A phenylalanine on a helix near the N-terminus is the most distinctive residue of this site on the UBC core domain-containing protein from Pyricularia. The binder is a 91-residue helical minibinder. All structures and binding effects here are computed, so however reasonable they look, none has been measured.

Target sequence: MSKAVQPRIFILLDELAAFEAVEGPTAVSAGRPSNDEDQDLHTWVGTIIGPSVIVGGRNQSSFCDRIYSLKLYCSDKYPYEPPTIHFINKINLPGVDPTDGRVDPSKFNLLKEWIATGNPQQHLKFSISSALYELRTYMQRNYQLPQEEENAVYDCYKDNR

Starting binder: SREERKERAKERTKKQLHEANEELLRVYAPGLAGQREEIMKLVDKAIDYFVNGDAENGVAVLKEIRDRFGVSDEIIDKMERQNSLAMKLLS

Computed backbone of the complex, before any changes:
């Protein structure tokens, strides 16, 4: 039996419902912008909680418990294109542009595989949720990189500038 | 205005649901191609009920589609789920 092919809006509605069904605290989340009166499933907001990395009985992660806000954009071609992702909070992580927080998909294995896959709907691993977990995994791998002050925001995302 | 933006969102969502439900029928019910235009008139009626918050009548129309045209329960359940999620999005 061939795998079902889903229209874009059905996929995004399912992903939104899955995020909304999660009860309690979670390491990643995503949803609509709080003032999205147009109900446009193109623009999403995401959150990643910086991971702990315990070494020698102590948490060594420079990311630990920091709250990272992200902006994601799902084009008309989603899921055949991954979301475009920008960190809003400053982060020192290879593959993230230090000036505007843009996530370079060629630097993250899941996103690179997503772009290379001719039919991403054939694989359960390509979703907004999995993209956010991938970024978090890379924070864990790079846990000792120095970070700027907690809650710092890139200049291009500051209000009234 | 807020009311104008809400109406634009409803109309955009109705169009997207129309196109998605039509694709669903085209792919998974190709044997109904000769009846697809008539089926889609009822699908649009169901969509209109859902996006205006009337899930009971929306479901009733989907059941009418199943009963009159023999659209499979799997397709009808998918339509019901997705139209209900869109209704929640617009609320």
């Amino acid at each position: 039996m061939s795998k079902a092919v889903q229209p874009r809006i059905f996929i995004l509605l399912d992903e939104l419902a899955a995020f909304e069904a999660v009860e309690g605290p979670t390491a990643v989340s995503a949803g609509r912008p709080s003032n999205d009166e147009d109900q446009d499933l193109h623009t999403w907001v995401g959150t990643i909680i910086g991971p702990s990395v315990i070494v020698g009985g102590r948490n060594q992660s420079s990311f630990c418990d920091r709250i990272y806000s992200l902006k994601l954009y799902c084009s008309d071609k989603y899921p055949y294109e991954p979301p475009t992702i920008h960190f809003i909070n400053k982060i020192n992580l290879p593959g993230v542009d230090p000036t505007d927080g843009r996530v370079d998909p060629s630097k993250f294995n899941l996103l690179k595989e997503w772009i290379a896959t001719g039919n991403p709907q054939q694989h359960l691993k390509f979703s907004i949720s999995s993209a956010l977990y991938e970024l978090r995994t890379y924070m864990q791998r790079n846990y000792q990189l120095p970070q700027e002050e907690e809650n710092a925001v890139y200049d291009c995302y500051k209000d009234n500038r | 205005s807020r009311e104008e933006r809400k109406e634009r969102a409803k109309e955009r969502t109705k169009k997207q649901l129309h196109e998605a439900n039509e694709e669903l029928l085209r792919v998974y019910a190709p044997g109904l191609a000769g009846q697809r235009e008539e089926i889609m008139k009822l699908v649009d009626k169901a969509i209109d009920y859902f996006v205006n918050g009337d899930a009971e009548n929306g479901v009733a129309v989907l059941k009418e589609i199943r009963d009159r045209f023999g659209v499979s329960d799997e397709i009808i359940d998918k339509m019901e789920r997705q139209n209900s999620l869109a209704m929640k999005l617009l609320s």

That phenylalanine is target Phe10. It shares its helix with Ile9, Leu13, Asp14, Ala17 and Glu20, and is flanked by the N-terminal loop and an acidic loop running from Glu37 to Asp40. The binder meets this surface with helices 1 and 4. Substitutions are always in the binder, and each design is built from and compared with the current lead, initially the starting sequence.

## Design 1: R12H and Q82D

Binder Arg12 rests against target Asp38 and hydrogen bonds to its backbone, while binder Gln82 lies against Phe10 and hydrogen bonds to Asp14. With both replaced, the design ranks worse.

His12 reaches target Gln39 and Asp40 instead. Asp82 keeps the Phe10 contact but loses the hydrogen bond, and placing a carboxylate near Asp14 is plausibly part of the cost.

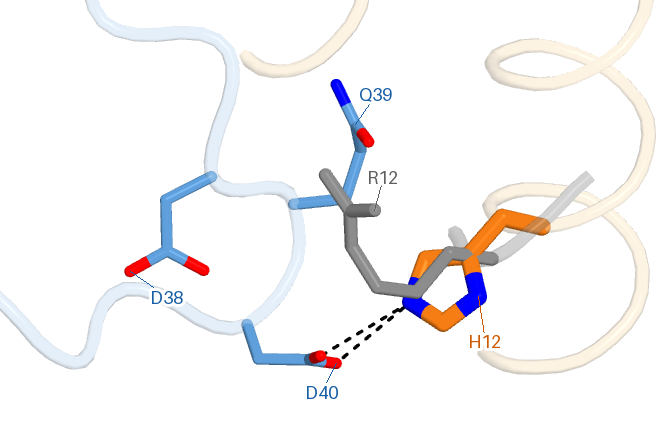
R12H near target Asp38, Gln39 and Asp40, with the old side chain in gray, the new one in orange and target residues in blue. In every panel, a dashed line is a polar contact in that particular model; some don't hold up in repeat predictions, and the text doesn't count them.

## Design 2: R12K and L90R

This pair changes Arg12, the partner of target Asp38, along with binder Leu90, which only grazes Gln39. The modelled interaction gets much weaker.

No reliable pose emerges. Lysine keeps the charge but lacks arginine's broad hydrogen-bonding group, though Arg90 could equally be responsible.

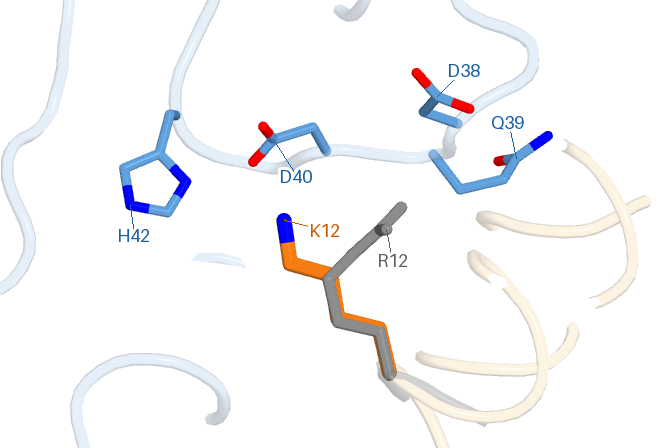
R12K laid onto the earlier pose, beside target Asp38, Gln39, Asp40 and His42.

## Design 3: L17V and L89G

Binder Leu17 brushes target Ile9 and Phe10. Binder Leu89 nestles among Leu13, Arg32, Gln39 and Leu41, with a backbone hydrogen bond to Arg32. The design ranks far worse.

Its placement on the target is uncertain. Glycine removes a well-surrounded hydrophobic side chain and favors helices less, making L89G the likelier culprit.

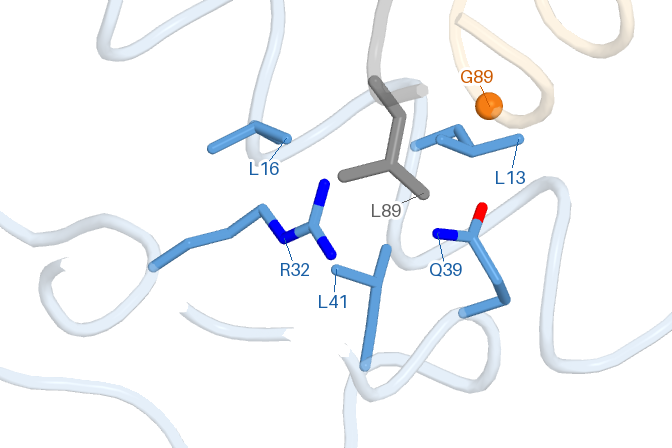
L89G with target Leu13, Leu16, Arg32, Gln39 and Leu41.

## Design 4: N21F and L85K

Binder Asn21 sits at the edge of target Phe10, and Leu85 covers target Leu13 and Ala17. Together the substitutions are expected to reduce affinity sharply.

There is no dependable pose to inspect. Lysine would bring a charge onto a nonpolar patch, and the added phenylalanine might crowd Phe10.

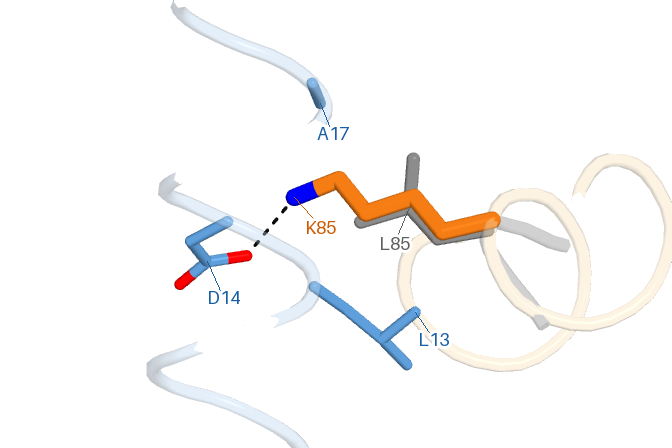
L85K facing target Leu13, Asp14 and Ala17.

## Design 5: L24E and Q82E

Binder Leu24 lightly touches target Phe10, while Gln82 contacts both Phe10 and Asp14. Here the modelled interaction gets far weaker.

The binder finds no convincing position. Both glutamates would sit near an aromatic ring, and Glu82 would also face Asp14, so poor solvation and charge repulsion are reasonable suspects.

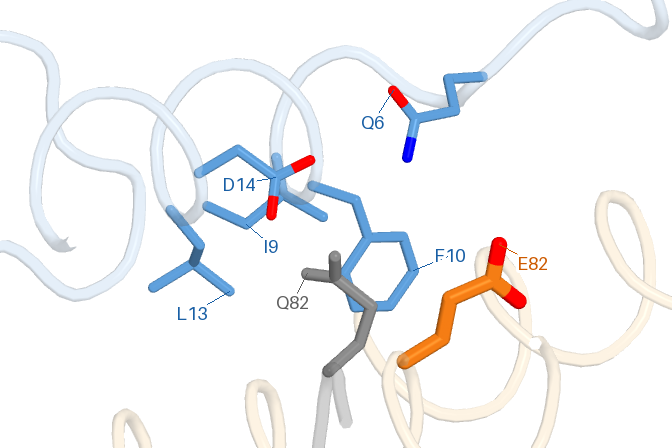
Q82E among target Gln6, Ile9, Phe10, Leu13 and Asp14.

## Design 6: Y28R and Q82I

Binder Tyr28 hydrogen bonds to the backbone of target Val5, and Gln82 again gives up its place by Phe10 and Asp14. This design ranks far below the current lead.

Without a trustworthy pose, the cause stays open. Isoleucine seems chemically reasonable beside Phe10, but its shape may not fit, or Arg28 may disturb the contact with the N-terminal loop.

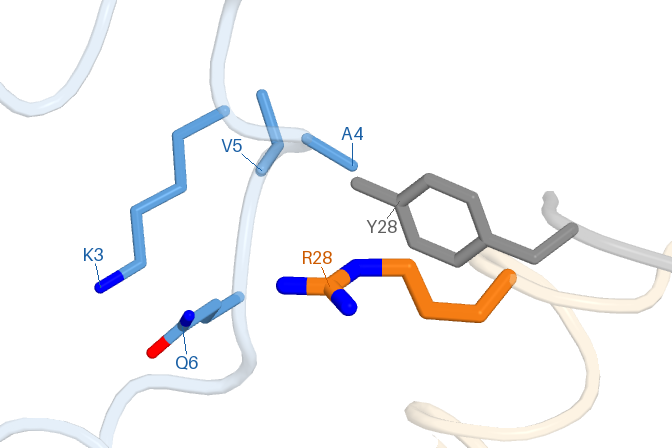
Y28R beside target Lys3, Ala4, Val5 and Gln6.

## Design 7: L17K and N21K

Binder Leu17 and Asn21 both skim target Phe10, and Leu17 also skims Ile9. A large reduction in affinity is predicted.

The complex cannot be modelled with confidence. Even lightly contacting positions may be poor places for charge when they border a hydrophobic surface.

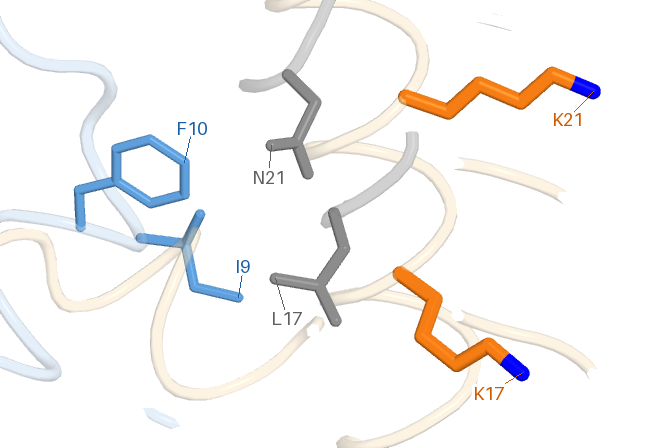
L17K and N21K laid onto the earlier pose, near target Ile9 and Phe10.

## Design 8: Q82W and A86N

Binder Gln82 adjoins target Phe10 and Asp14, and Ala86, one turn along, just reaches Leu13. The result ranks much worse.

No clear binding mode appears. Tryptophan may be too bulky here, while asparagine puts a polar, helix-disfavoring residue beside a leucine.

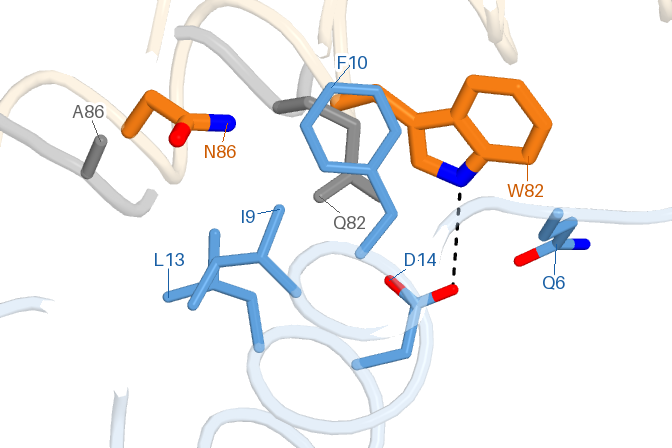
Q82W and A86N with target Gln6, Ile9, Phe10, Leu13 and Asp14.

## Design 9: A20V and K78D

Binder Ala20 fits against target Pro7 and Phe10. Binder Lys78 touches Phe10, hydrogen bonds to Gln6 and forms a salt bridge with Asp14. The modelled interaction weakens greatly.

The pose is unresolved, and either change could explain that: valine adds branching in a close contact, and aspartate turns attraction to Asp14 into likely repulsion.

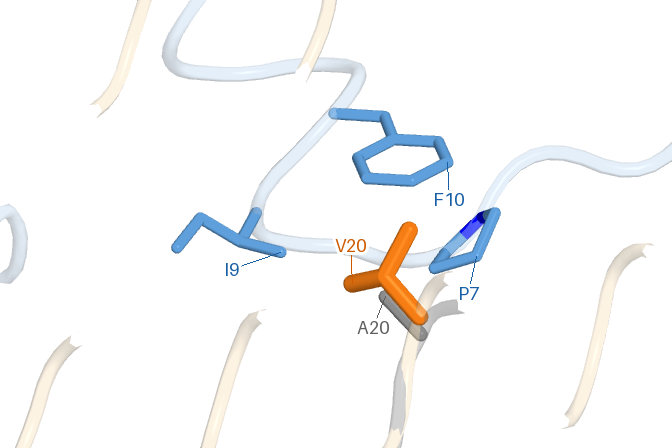
A20V laid onto the earlier pose, next to target Pro7, Ile9 and Phe10.

## Design 10: R12M and A86T

Binder Arg12 engages target Asp38, whereas Ala86 makes only marginal contact with Leu13. The pair is expected to reduce affinity.

The pose shifts, Met12 has no lasting partner, and Thr86 only grazes Phe10 and Leu13. The salt bridge from binder Arg5 to target Glu37 also disappears, suggesting a looser hold on the acidic loop.

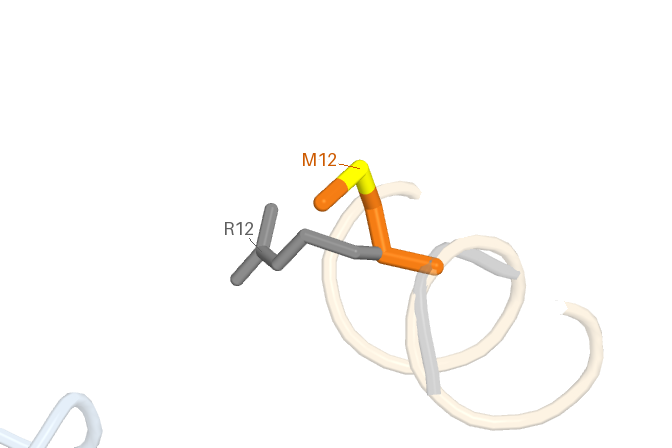
R12M with the old binder laid onto the new pose, where no target residue is close enough to be drawn.

## Design 11: T13I and A20G

Binder Thr13 has no consistent target contact, and Ala20 sits against Pro7 and Phe10. This design ranks better and becomes the current lead, carrying both substitutions forward.

Ile13 brushes target Gln39, and Gly20 only lightly touches Pro7 and Phe10. Binder Gln16 gains contact with Pro7 and a hydrogen bond to the Ile9 backbone, while Leu17 settles against Phe10. Hydrogen bonds from binder Arg12, Tyr28 and Lys78 are lost. Removing the methyl group may let helix 1 seat more closely, although Ile13 could also contribute.

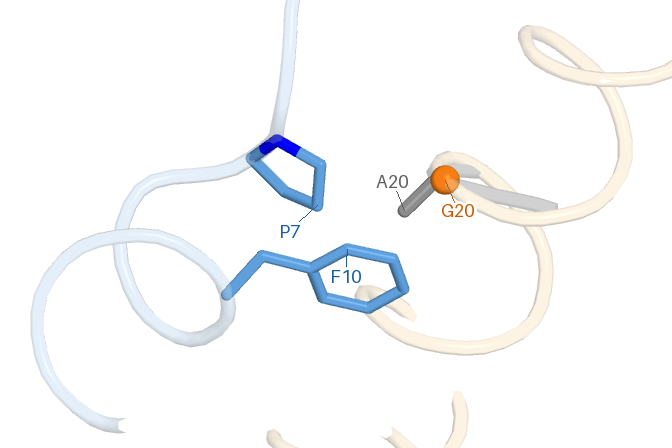
A20G near target Pro7 and Phe10, with the old binder laid onto the new pose.

## Design 12: E74A and Q82V

In the current lead, binder Glu74 touches target Met1, and Gln82 still contacts Phe10 and hydrogen bonds to Asp14. The modelled interaction gets stronger, so both substitutions join the current lead.

Ala74 makes no steady contact, but Val82 fits against Phe10, Leu13 and Asp14. Binder Gln16 adds a hydrogen bond to the Arg8 backbone, and the Gly20 backbone bonds to target Gln6, while contacts with Met1 and between Leu17 and Phe10 are lost.

A compact nonpolar group plausibly suits position 82. Isoleucine's poorer showing could reflect its extra carbon, its partner substitution or the earlier background, and valine itself is never tested alone.

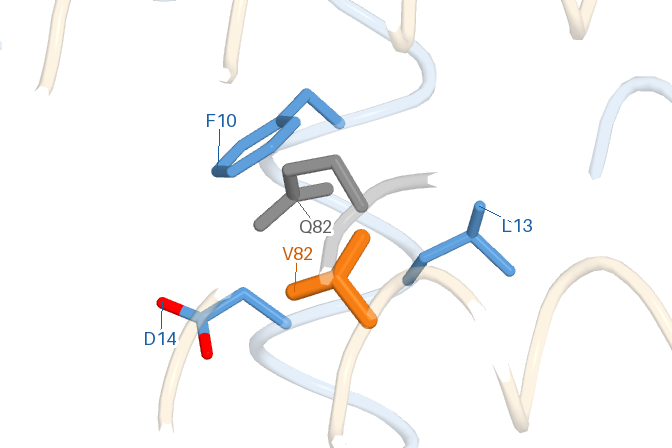
Q82V against target Phe10, Leu13 and Asp14.

## Design 13: E23Y and Y28N

Binder Glu23 now lies along target Ala4, Val5 and Gln6 and hydrogen bonds to the Val5 backbone. Binder Tyr28 touches Ala4. The new design ranks worse.

Tyr23 keeps Ala4 and Gln6 but loses Val5, and Asn28 has no stable partner. The bond from Gly20 to Gln6 goes too, so the N-terminal loop is probably held less well.

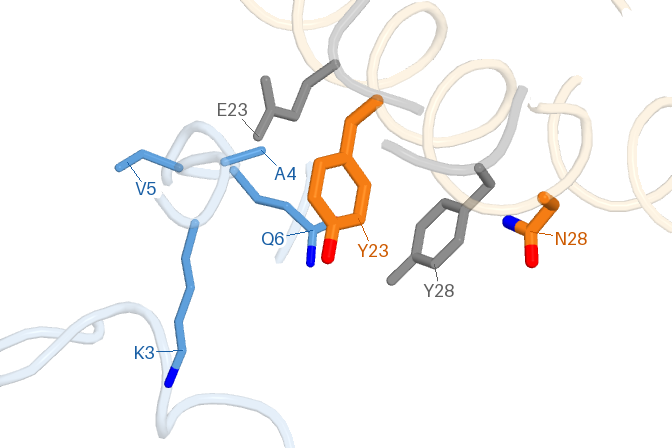
E23Y and Y28N alongside target Lys3, Ala4, Val5 and Gln6.

## Design 14: Q16E and N52S

Binder Gln16 contacts target Pro7 and Ile9 and hydrogen bonds to the backbones of Arg8 and Ile9. Asn52, on binder helix 2, has no regular target contact. These changes are expected to reduce affinity greatly.

Ser52 remains uninvolved. Glu16 forms a salt bridge with Arg8 and still touches Ile9, but the backbone bonds vanish and the pose shifts. Glutamine can both donate and accept hydrogen bonds, whereas glutamate only accepts, and the new salt bridge apparently cannot compensate.

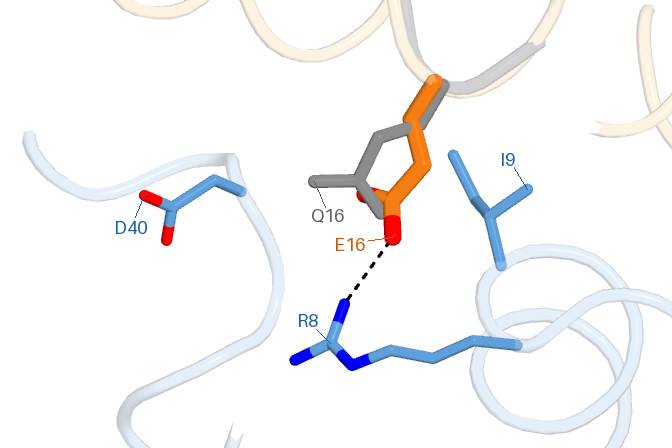
Q16E with target Arg8, Ile9 and Asp40, the old binder laid onto the new pose.

## Design 15: G20A and Y28N

The backbone of binder Gly20 hydrogen bonds to target Gln6, and Tyr28 rests on Ala4. The modelled interaction becomes much weaker.

Asn28 touches Ala4 and bonds to the Val5 backbone. Ala20 again meets Pro7 and Phe10, but the pose shifts and binder Gln16 loses its Pro7 contact and its bond to Arg8. This fits a need for minimal bulk at position 20, though Y28N may share the blame.

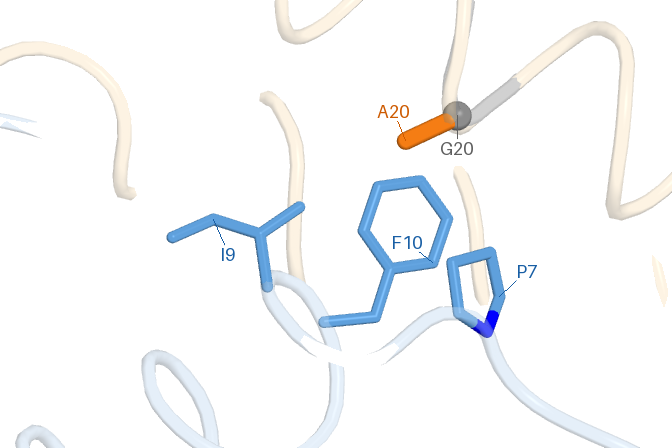
G20A by target Pro7, Ile9 and Phe10, with the old binder laid onto the new pose.

## Design 16: E23Y and K78M

Binder Glu23 holds target Ala4 through Gln6, and Lys78 forms a salt bridge with Asp14. This combination ranks far worse.

Tyr23 again loses Val5, and the bond from Gly20 to Gln6 goes with it. Met78 scarcely reaches Asp14. The drop exceeds that of design 13, which also contains E23Y, suggesting that the lost salt bridge matters.

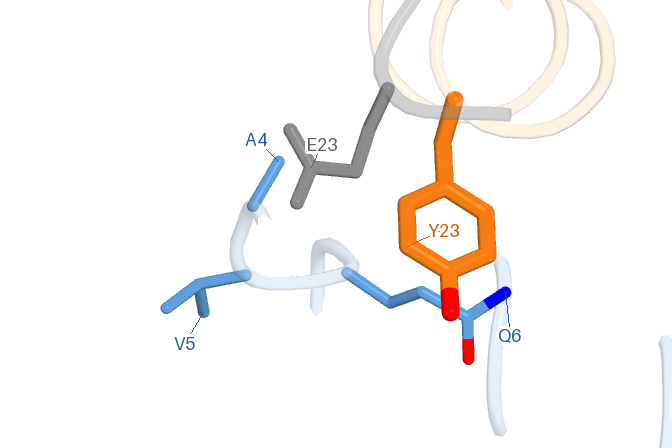
E23Y beside target Ala4, Val5 and Gln6.

## What the predictions favor

The best overall is design 12, carrying T13I, A20G, E74A and Q82V. It ranks far better than the start and has a confidently predicted interface.

Final binder: SREERKERAKERIKKQLHEGNEELLRVYAPGLAGQREEIMKLVDKAIDYFVNGDAENGVAVLKEIRDRFGVSDAIIDKMERVNSLAMKLLS

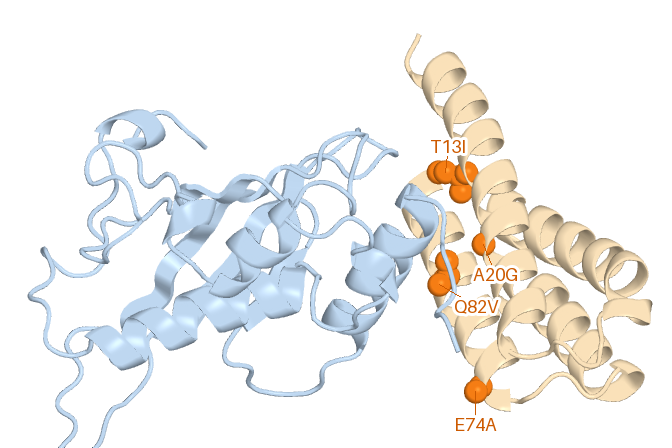
The final complex, with the target in pale blue, the binder in pale orange and side chains that differ from the start as orange spheres.

Because substitutions come in pairs, preferences at single positions are inferences. The predictions favor nonpolar side chains along the target helix: binder Leu24 against Phe10, compact Val82 against Phe10 and Leu13, Leu85 over Leu13, Leu16 and Ala17, and Leu89 by Arg32 and Leu41.

Near the target's N-terminus, they favor glycine at binder position 20, with Gln16 and Glu23 hydrogen bonding to the target backbone and Tyr28 against Ala4. Positive charges belong opposite the target's acids: binder Arg2 and Arg5 with Glu37, Arg12 with Asp40, Lys78 with Asp14, and Lys88 with Glu20.

They disfavor acidic residues facing Asp14, new charges beside the hydrophobic patch, added bulk at position 20, a large ring at 82, and giving up the backbone hydrogen bonds made by Gln16 and Glu23.